Student: The target is adenylate kinase from Lachnospiraceae: MKQHIHIFGASGSGTTTIAQGICKKIGYQNFDSDNYFWLPTTDPFTMVRDRQECMRLIQNDFQSHNQWILSFSITGWGEMLLPLFDLVVFVYVPQDIRMERLKKREYERYGDRMLIGGDRYQKSLDFIEWASAYDLGTKNGRSLQKHEAWLKKVTCPVIRVDNRNLEESIQKVINAI

The starting antibody Fv, numbered sequentially along each chain, is: VH: QVQLQQSGPELVRPGASVKMSCKASGYTFTDYYMHWVKQRPGQALEWIGMIFPENDLTTLNQKFRGKATLNVDKSSNTAYMQLSSLTSEDSAVYYCARDSDDDDYWGQGTTLTVSS VL: DIQMTQSPASLSASVGETVTITCRASENAYYFLTWYQQKQGKSPQLLVYNVNWLAEGVPSRFSGSGSGTQFSLKINSLQPEDFGGYFCQHTGSTPHTFGGGTKLEVK

In silico complex, binder last:
Amino acid sequence: MKQHIHIFGASGSGTTTIAQGICKKIGYQNFDSDNYFWLPTTDPFTMVRDRQECMRLIQNDFQSHNQWILSFSITGWGEMLLPLFDLVVFVYVPQDIRMERLKKREYERYGDRMLIGGDRYQKSLDFIEWASAYDLGTKNGRSLQKHEAWLKKVTCPVIRVDNRNLEESIQKVINAI
Amino acid sequence: QVQLQQSGPELVRPGASVKMSCKASGYTFTDYYMHWVKQRPGQALEWIGMIFPENDLTTLNQKFRGKATLNVDKSSNTAYMQLSSLTSEDSAVYYCARDSDDDDYWGQGTTLTVSS
Amino acid sequence: DIQMTQSPASLSASVGETVTITCRASENAYYFLTWYQQKQGKSPQLLVYNVNWLAEGVPSRFSGSGSGTQFSLKINSLQPEDFGGYFCQHTGSTPHTFGGGTKLEVK
Repeated sequence: MKQHIHIFGASGSGTTTIAQGICKKIGYQNFDSDNYFWLPTTDPFTMVRDRQECMRLIQNDFQSHNQWILSFSITGWGEMLLPLFDLVVFVYVPQDIRMERLKKREYERYGDRMLIGGDRYQKSLDFIEWASAYDLGTKNGRSLQKHEAWLKKVTCPVIRVDNRNLEESIQKVINAI
Repeated sequence: QVQLQQSGPELVRPGASVKMSCKASGYTFTDYYMHWVKQRPGQALEWIGMIFPENDLTTLNQKFRGKATLNVDKSSNTAYMQLSSLTSEDSAVYYCARDSDDDDYWGQGTTLTVSS
Repeated sequence: DIQMTQSPASLSASVGETVTITCRASENAYYFLTWYQQKQGKSPQLLVYNVNWLAEGVPSRFSGSGSGTQFSLKINSLQPEDFGGYFCQHTGSTPHTFGGGTKLEVK
């Protein structure tokens, strides 16, 4: 029975939604890697947390729970966590679907603030443009190339999920646990 | 050990072309972008472009379109950059570099001197 | 293209002093800000990535900070090996862009 699961992929691929759905069904604790990477500022996703502090916080949370799912990417900062995972799930969704989902999620979060004239307009535009570069890897941060290279380092079982249907994705991961 | 070994210095005349190489070892060559950077004394470094060896996907700085051509040879784990129509402005040290998650690896540089 | 304005262009300091080098971006650079050290005749070496994360093997006397358009590299208690060139780089979009560099010289 797998106890320590990492589910990752591009922004807009649905990794957090899959992780939350699984946790709701089987009682695992969900941790989101972005909550460690970013300082909790009023304007989120602005200030990066010190790397040693990221590792301290995430390891403390892991030690406090027997069963958990880490969602989102740790590429570039969390490689030392690799030996802790019992199952790794890579979620890939074609760019047109992923970008449509991401734009919808941004609007649900910020509403008219992300539209022309809003105080989130430029940041949401920048984020959408950054996320659109995932498949080609033309911008720094997360990319398909970096995630595929990361997967070659994983030694536990790996499954791949296309997340076109959320319930099927959740069931596929639960069946591998 | 990741290593990028670049070809030796070049002395060429204006109008010529030059092709320099960057041989990679110590990692899976096709997994990472290879970058090229120009450095002239007293000026900021300039990013020339990058190539993904798996599929030859190339992104060039617009300033270097028509000047630089990037290629790879997967069988020898070697990246190449060709510079054409050389002028004195092309005299510089040229680096190849591979970025990764939390490290960069740079070649030792190739000095190009364009002299009449 | 994001332009990086680095200052100062040159800096004289003594061993044991603390120095600060700054980079200003023409637009929000988010966390895609990197610092390099380059000794005369050598290739660049990574010092700091993601604004304030030290690369492996970099002494703790180096620190990065900043957000938005203003970023700094601080070197506490300079050592003889710290003299040389320093530059920032923005990597969040293409083309990648570099600051103009700072030459740190012994006084």

Tutor: All the structures and binding outcomes here are computational predictions, and none has been measured.

Student: Which way does light-chain W53→F shift predicted affinity?

Tutor: Sharply downward. In CDR-L2, W53 packs against target F37, V48, D50, R51, C54 and W77 and hydrogen-bonds to the R49 backbone. Phenylalanine is smaller and lacks the indole NH, either of which could matter. The mutant has no reliable docked structure, so we keep the starting design.

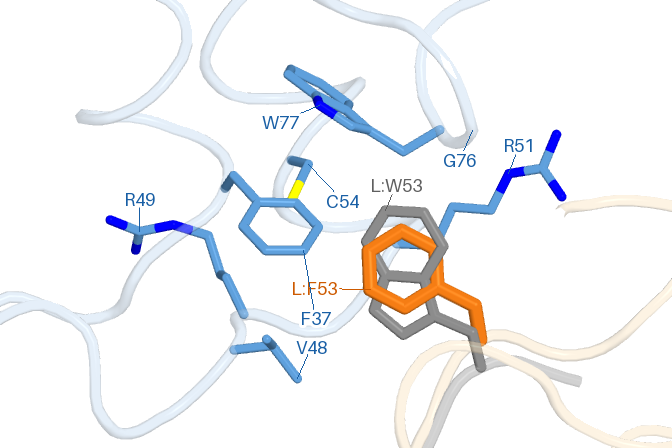
Light-chain W53→F near target F37, R49 and W77, with the old side chain gray, the new one orange and target residues blue. Here and below, any dashes link polar atoms that lie close in one sampled model; the text goes by what most predictions agree on, which may be fewer bonds.

Student: With heavy-chain D31→T and light-chain F32→L/G92→N, is binding tightened or loosened?

Tutor: Greatly loosened, the prediction says. Heavy-chain D31 forms a salt bridge with target K152, light-chain F32 rests on target W130 and N140, and light-chain G92 only grazes that area. The mutations remove a charge and an aromatic ring, but with no trustworthy pose I can't apportion blame.

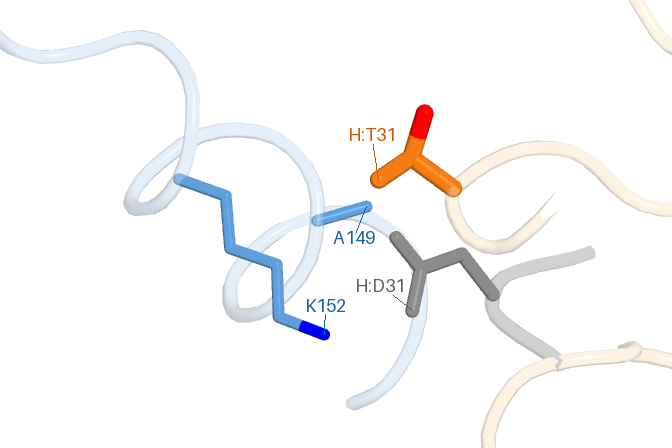
Heavy-chain D31→T beside target A149 and K152.

Student: I only want mutants that improve binding. Does light-chain W53→Q qualify?

Tutor: It doesn't; predicted binding goes down. Glutamine hydrogen-bonds to the backbone of target R49 and R51 and still packs on R51, but loses F37, V48, C54 and W77. Polar contacts apparently can't replace that broad nonpolar packing.

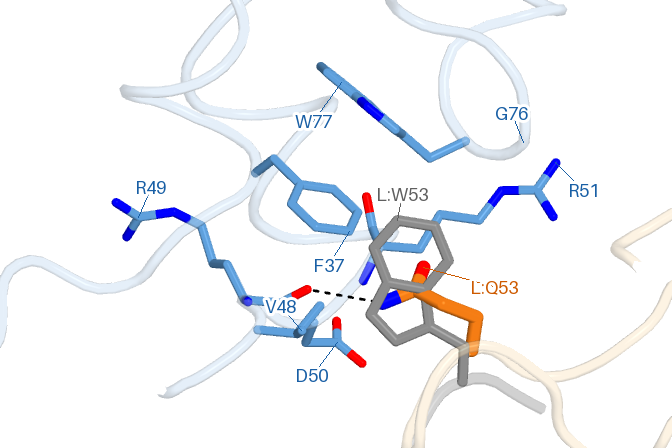
Light-chain W53→Q among target F37, R49, R51 and W77.

Student: True or false: light-chain T91→W would outperform the current lead.

Tutor: False, it is predicted to do far worse. T91, in CDR-L3, packs against target N140 and hydrogen-bonds to it. Tryptophan removes the hydroxyl and may be too bulky here, though no dependable pose emerges to check that.

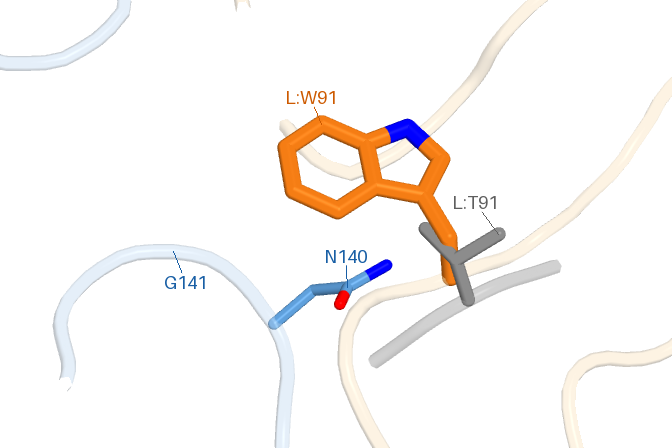
Light-chain T91→W beside target N140 and G141.

Student: Is the mutant with heavy-chain F52→Y and light-chain G92→V a weaker or stronger partner?

Tutor: Weaker, in the model. The tyrosine packs on target Q145 as phenylalanine does, and the valine gains a backbone hydrogen bond with target N140. However, heavy-chain Y33 and M50 lose their packing on target G137 and T138. The antibody may sit differently on this loop, and either mutation could be responsible.

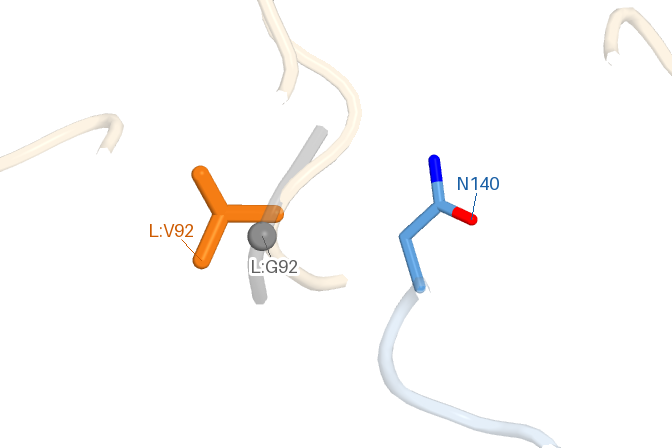
Light-chain G92→V next to target N140.

Student: Is heavy-chain Y33→F/S100→D favourable or unfavourable?

Tutor: Favourable for predicted binding, so it becomes the current lead. In CDR-H1, F33 gives up tyrosine's hydrogen bond to the target L136 backbone, keeps G137 and adds packing on Q145. Position 100, in CDR-H3, makes no lasting contact before or after. Light-chain T91 and G92 gain backbone hydrogen bonds to target N140, while light-chain F32 loses target W130. A better fit along the N140 loop may explain the gain, but neither mutation is tested alone.

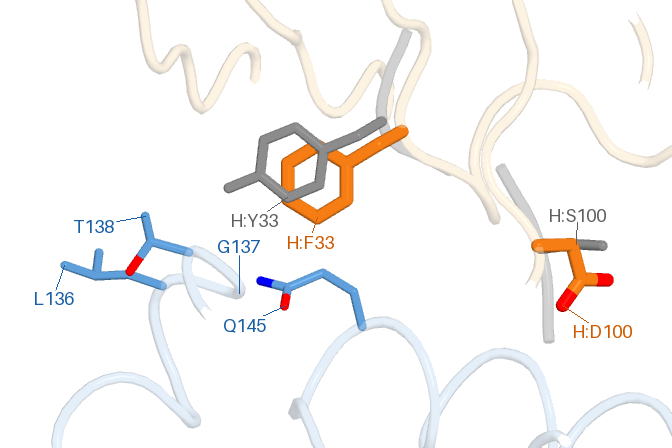
Heavy-chain Y33→F/S100→D with target L136, G137, T138 and Q145.

Student: In which direction does heavy-chain D31→I/F52→L/D101→Y move affinity?

Tutor: Steeply downward, by prediction. In the current lead, heavy-chain D31 and D101 form salt bridges with target K152 and K146, and heavy-chain F52 packs on target Q145. Removing both acids from beside those lysines is plausibly costly, but this mutant can't be placed with confidence.

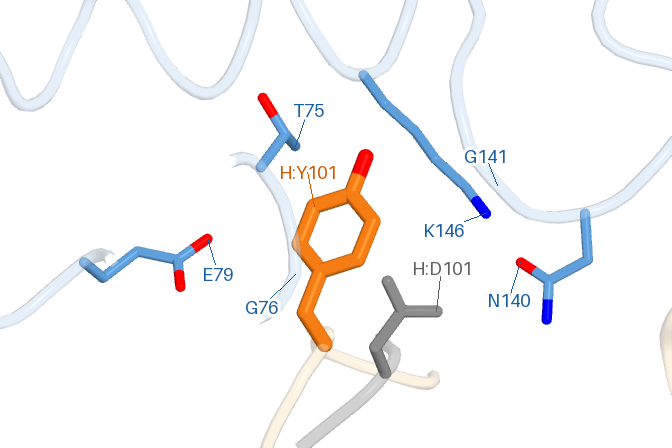
Heavy-chain D101→Y near target G76, E79 and K146.

Student: Do heavy-chain Y32→Q and light-chain Y31→F/N50→Y together tighten or loosen binding?

Tutor: They loosen it, going by the model. Light-chain F31 packs on target F37, W38 and V48, just as tyrosine does. The other two positions only brush the target: heavy-chain 32 shifts from K153 to A149, and light-chain 50 from F37 and V48 to T75 and G76. These contacts don't explain the drop.

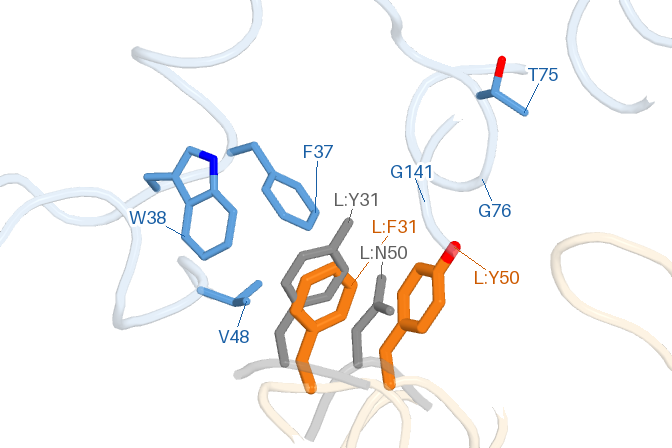
Light-chain Y31→F/N50→Y near target F37, W38, V48 and G76.

Student: Does light-chain G92→W qualify as an improvement?

Tutor: It does; predicted binding goes up, and it joins the current lead. Glycine offers only its backbone hydrogen bond with target N140. Tryptophan keeps that and packs on target W130, K139 and N140. Covering this surface with a large ring seems to outweigh losing the contacts between light-chain Y30 and target D126.

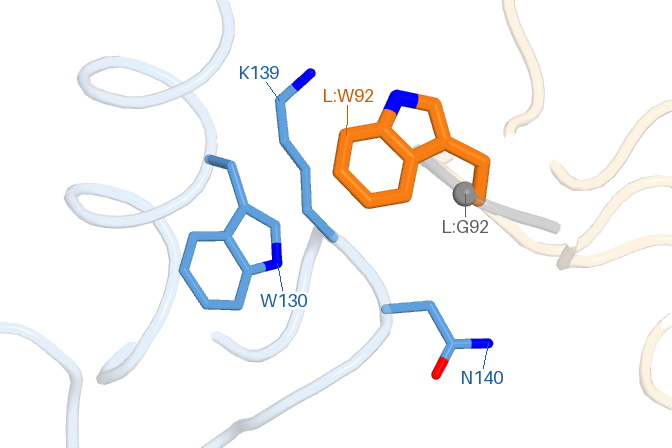
Light-chain G92→W with target W130, K139 and N140.

Student: True or false: heavy-chain L57→E would beat the current lead.

Tutor: False, it is expected to bind less well. L57, in CDR-H2, packs on target L136, which glutamate hardly reaches. Light-chain T91 and W92 also lose backbone hydrogen bonds to target N140. A charged side chain is probably a poor partner for that leucine.

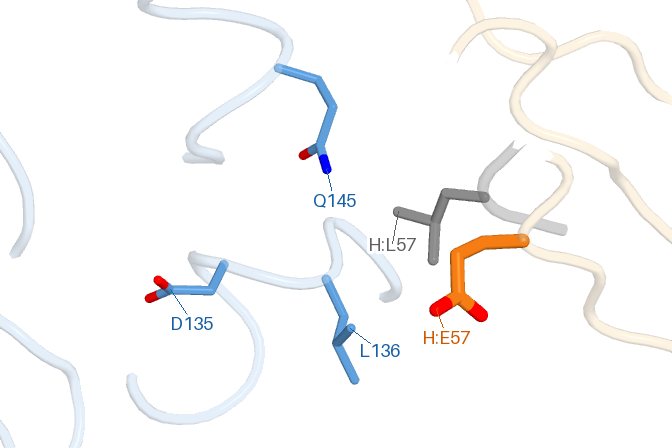
Heavy-chain L57→E near target D135, L136 and Q145.

Student: Does light-chain Y31→A make a weaker or stronger partner?

Tutor: Stronger, the model suggests, and we carry it forward. In CDR-L1, alanine still packs on target F37 and W38, though it loses V48. Light-chain N50 now packs on target F37 and hydrogen-bonds to the G76 backbone, and light-chain W53 gains target C54. I infer that the smaller side chain lets CDR-L2 settle closer.

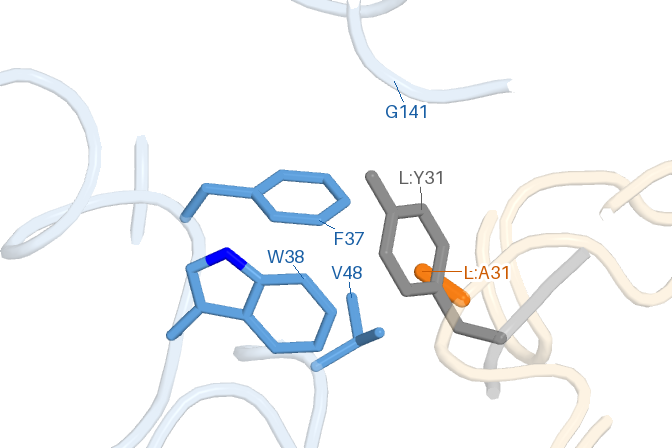
Light-chain Y31→A beside target F37, W38 and V48.

Student: Is light-chain A31→L/L54→G/T94→P favourable or unfavourable?

Tutor: Strongly unfavourable, as modelled. Leucine 31 reaches target V48, but light-chain N50 loses target F37 and G76. Proline 94, which has no backbone NH, loses threonine's backbone hydrogen bond and packing with target T138. Position 54 just skims target R51 either way. Crowding at 31 and the lost bond at 94 are both plausible causes.

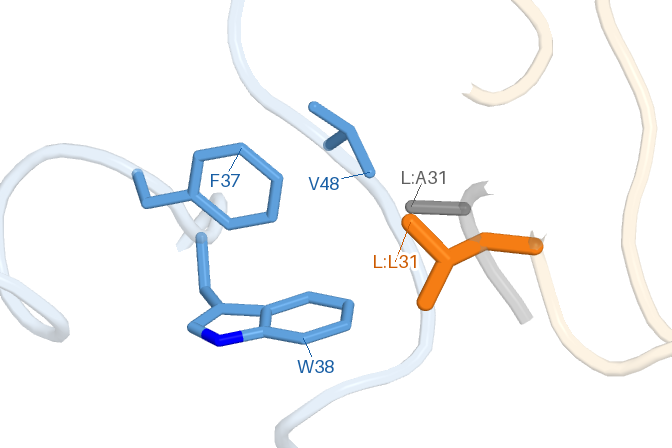
Light-chain A31→L with target F37, W38 and V48.

Student: Which way does affinity go with heavy-chain D31→N and light-chain N50→F/L54→I?

Tutor: Upward, it is predicted, making this the current lead. Light-chain F50 trades asparagine's hydrogen bond for packing on target F37, G76 and W77, an aromatic patch that should suit a ring. Heavy-chain N31 still packs on target K152 without the salt bridge, and light-chain I54 stays peripheral. F50 is the likeliest contributor, but it isn't isolated.

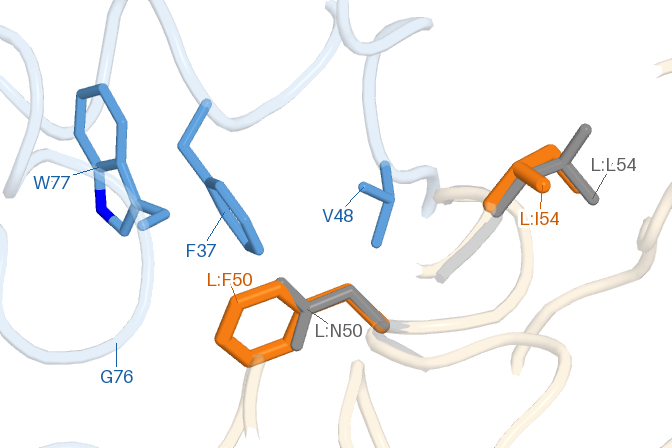
Light-chain N50→F/L54→I near target F37, V48, G76 and W77.

Student: With light-chain A31→L alone, is binding tightened or loosened?

Tutor: Much loosened, by the look of the prediction. Leucine adds target V48 to alanine's contacts, yet light-chain F50 loses target W77 and light-chain W53 loses target C54. A salt bridge that heavy-chain D100 makes with target K153 in the current lead also goes. Bulk here seems to disturb the neighbours' fit.

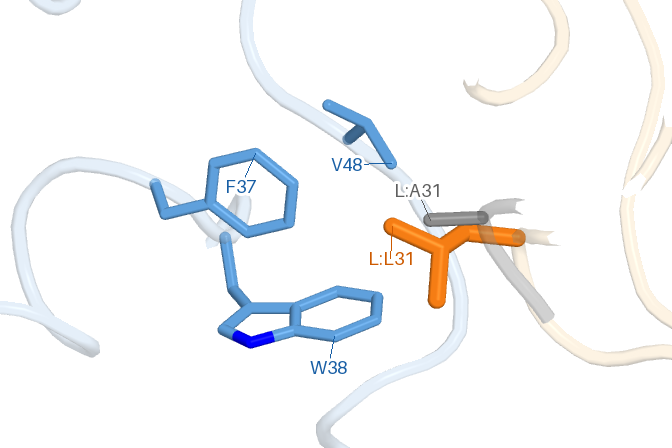
Light-chain A31→L facing target F37, W38 and V48.

Student: Would light-chain W53→E qualify as a better binder?

Tutor: No; predicted binding falls a long way. Tryptophan now packs on target F37, V48, R51, C54, M55 and W77. Glutamate makes only glancing contact with V48 through R51, loses the R49 backbone bond and forms no salt bridge with R51. This largely nonpolar site appears ill suited to a carboxylate.

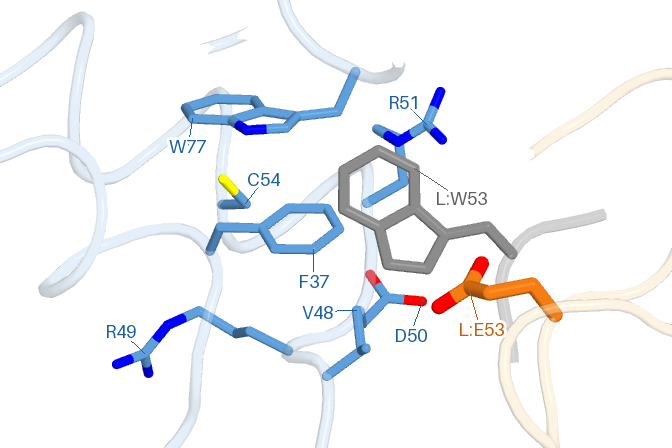
Light-chain W53→E among target F37, R49, R51 and W77.

Student: True or false: light-chain W53→Y would outperform the current lead.

Tutor: False, it is computed to underperform. Tyrosine keeps the bond to the target R49 backbone and packs on F37, V48, R51 and W77, but misses C54 and M55. Tryptophan seems to supply both reach and a hydrogen-bond donor. Glutamine and tyrosine retain the R49 bond, which may be why they suffer less than phenylalanine and glutamate, though the leads differ.

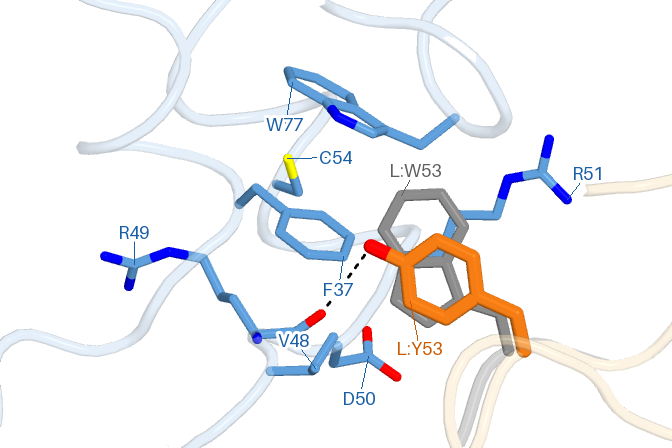
Light-chain W53→Y near target R49, R51, C54 and W77.

Student: Is the light-chain A31→F mutant a weaker or stronger partner?

Tutor: Far weaker, according to the model. Like leucine, phenylalanine adds target V48 while light-chain F50 loses target W77 and light-chain W53 loses target C54. Tyrosine, leucine and phenylalanine all touch V48 and all trail alanine, which suggests that size is the problem.

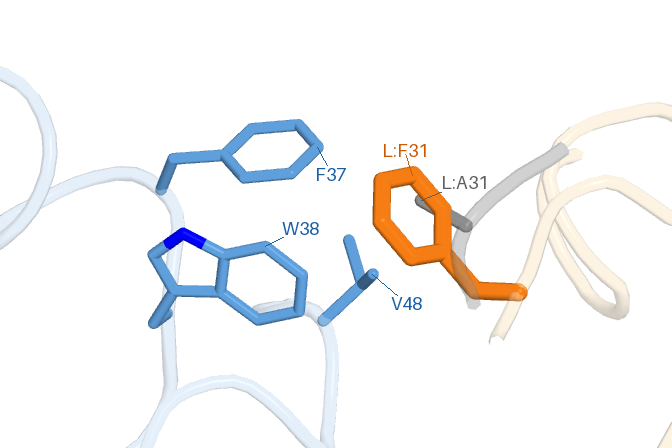
Light-chain A31→F against target F37, W38 and V48.

Student: Which design is best overall?

Tutor: The one carrying heavy-chain D31→N/Y33→F/S100→D and light-chain Y31→A/N50→F/L54→I/G92→W. It is predicted to bind far better than the start, with a confidently modelled interface.

Its sequence is: VH: QVQLQQSGPELVRPGASVKMSCKASGYTFTNYFMHWVKQRPGQALEWIGMIFPENDLTTLNQKFRGKATLNVDKSSNTAYMQLSSLTSEDSAVYYCARDDDDDDYWGQGTTLTVSS VL: DIQMTQSPASLSASVGETVTITCRASENAYAFLTWYQQKQGKSPQLLVYFVNWIAEGVPSRFSGSGSGTQFSLKINSLQPEDFGGYFCQHTWSTPHTFGGGTKLEVK

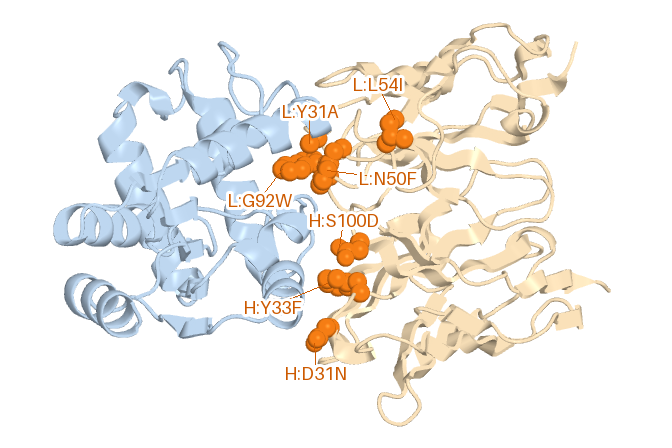
The whole final complex, with the target pale blue, the antibody pale orange and side chains that differ from the start as orange spheres.

Student: So what does this target want from a binder?

Tutor: At the patch around target F37, V48, C54 and W77, the predictions favour tryptophan at light-chain 53, with room left by alanine at light-chain 31. Phenylalanine at light-chain 50 fits alongside, although it arrives with other mutations.

Along target T138 to N140, they favour tryptophan at light-chain 92, reaching target W130, and the hydrogen-bonding threonines at light-chain 91 and 94. Nonpolar heavy-chain L57 suits target L136. The best design also sets heavy-chain F33 and F52 against target Q145, and heavy-chain D100 and D101 against target K153 and K146, though their individual worth is untested. The salt bridge to target K152 appears dispensable.

The predictions argue against replacing light-chain W53, adding bulk at light-chain 31 or 91, and putting an acid on the nonpolar surfaces facing light-chain 53 or heavy-chain 57.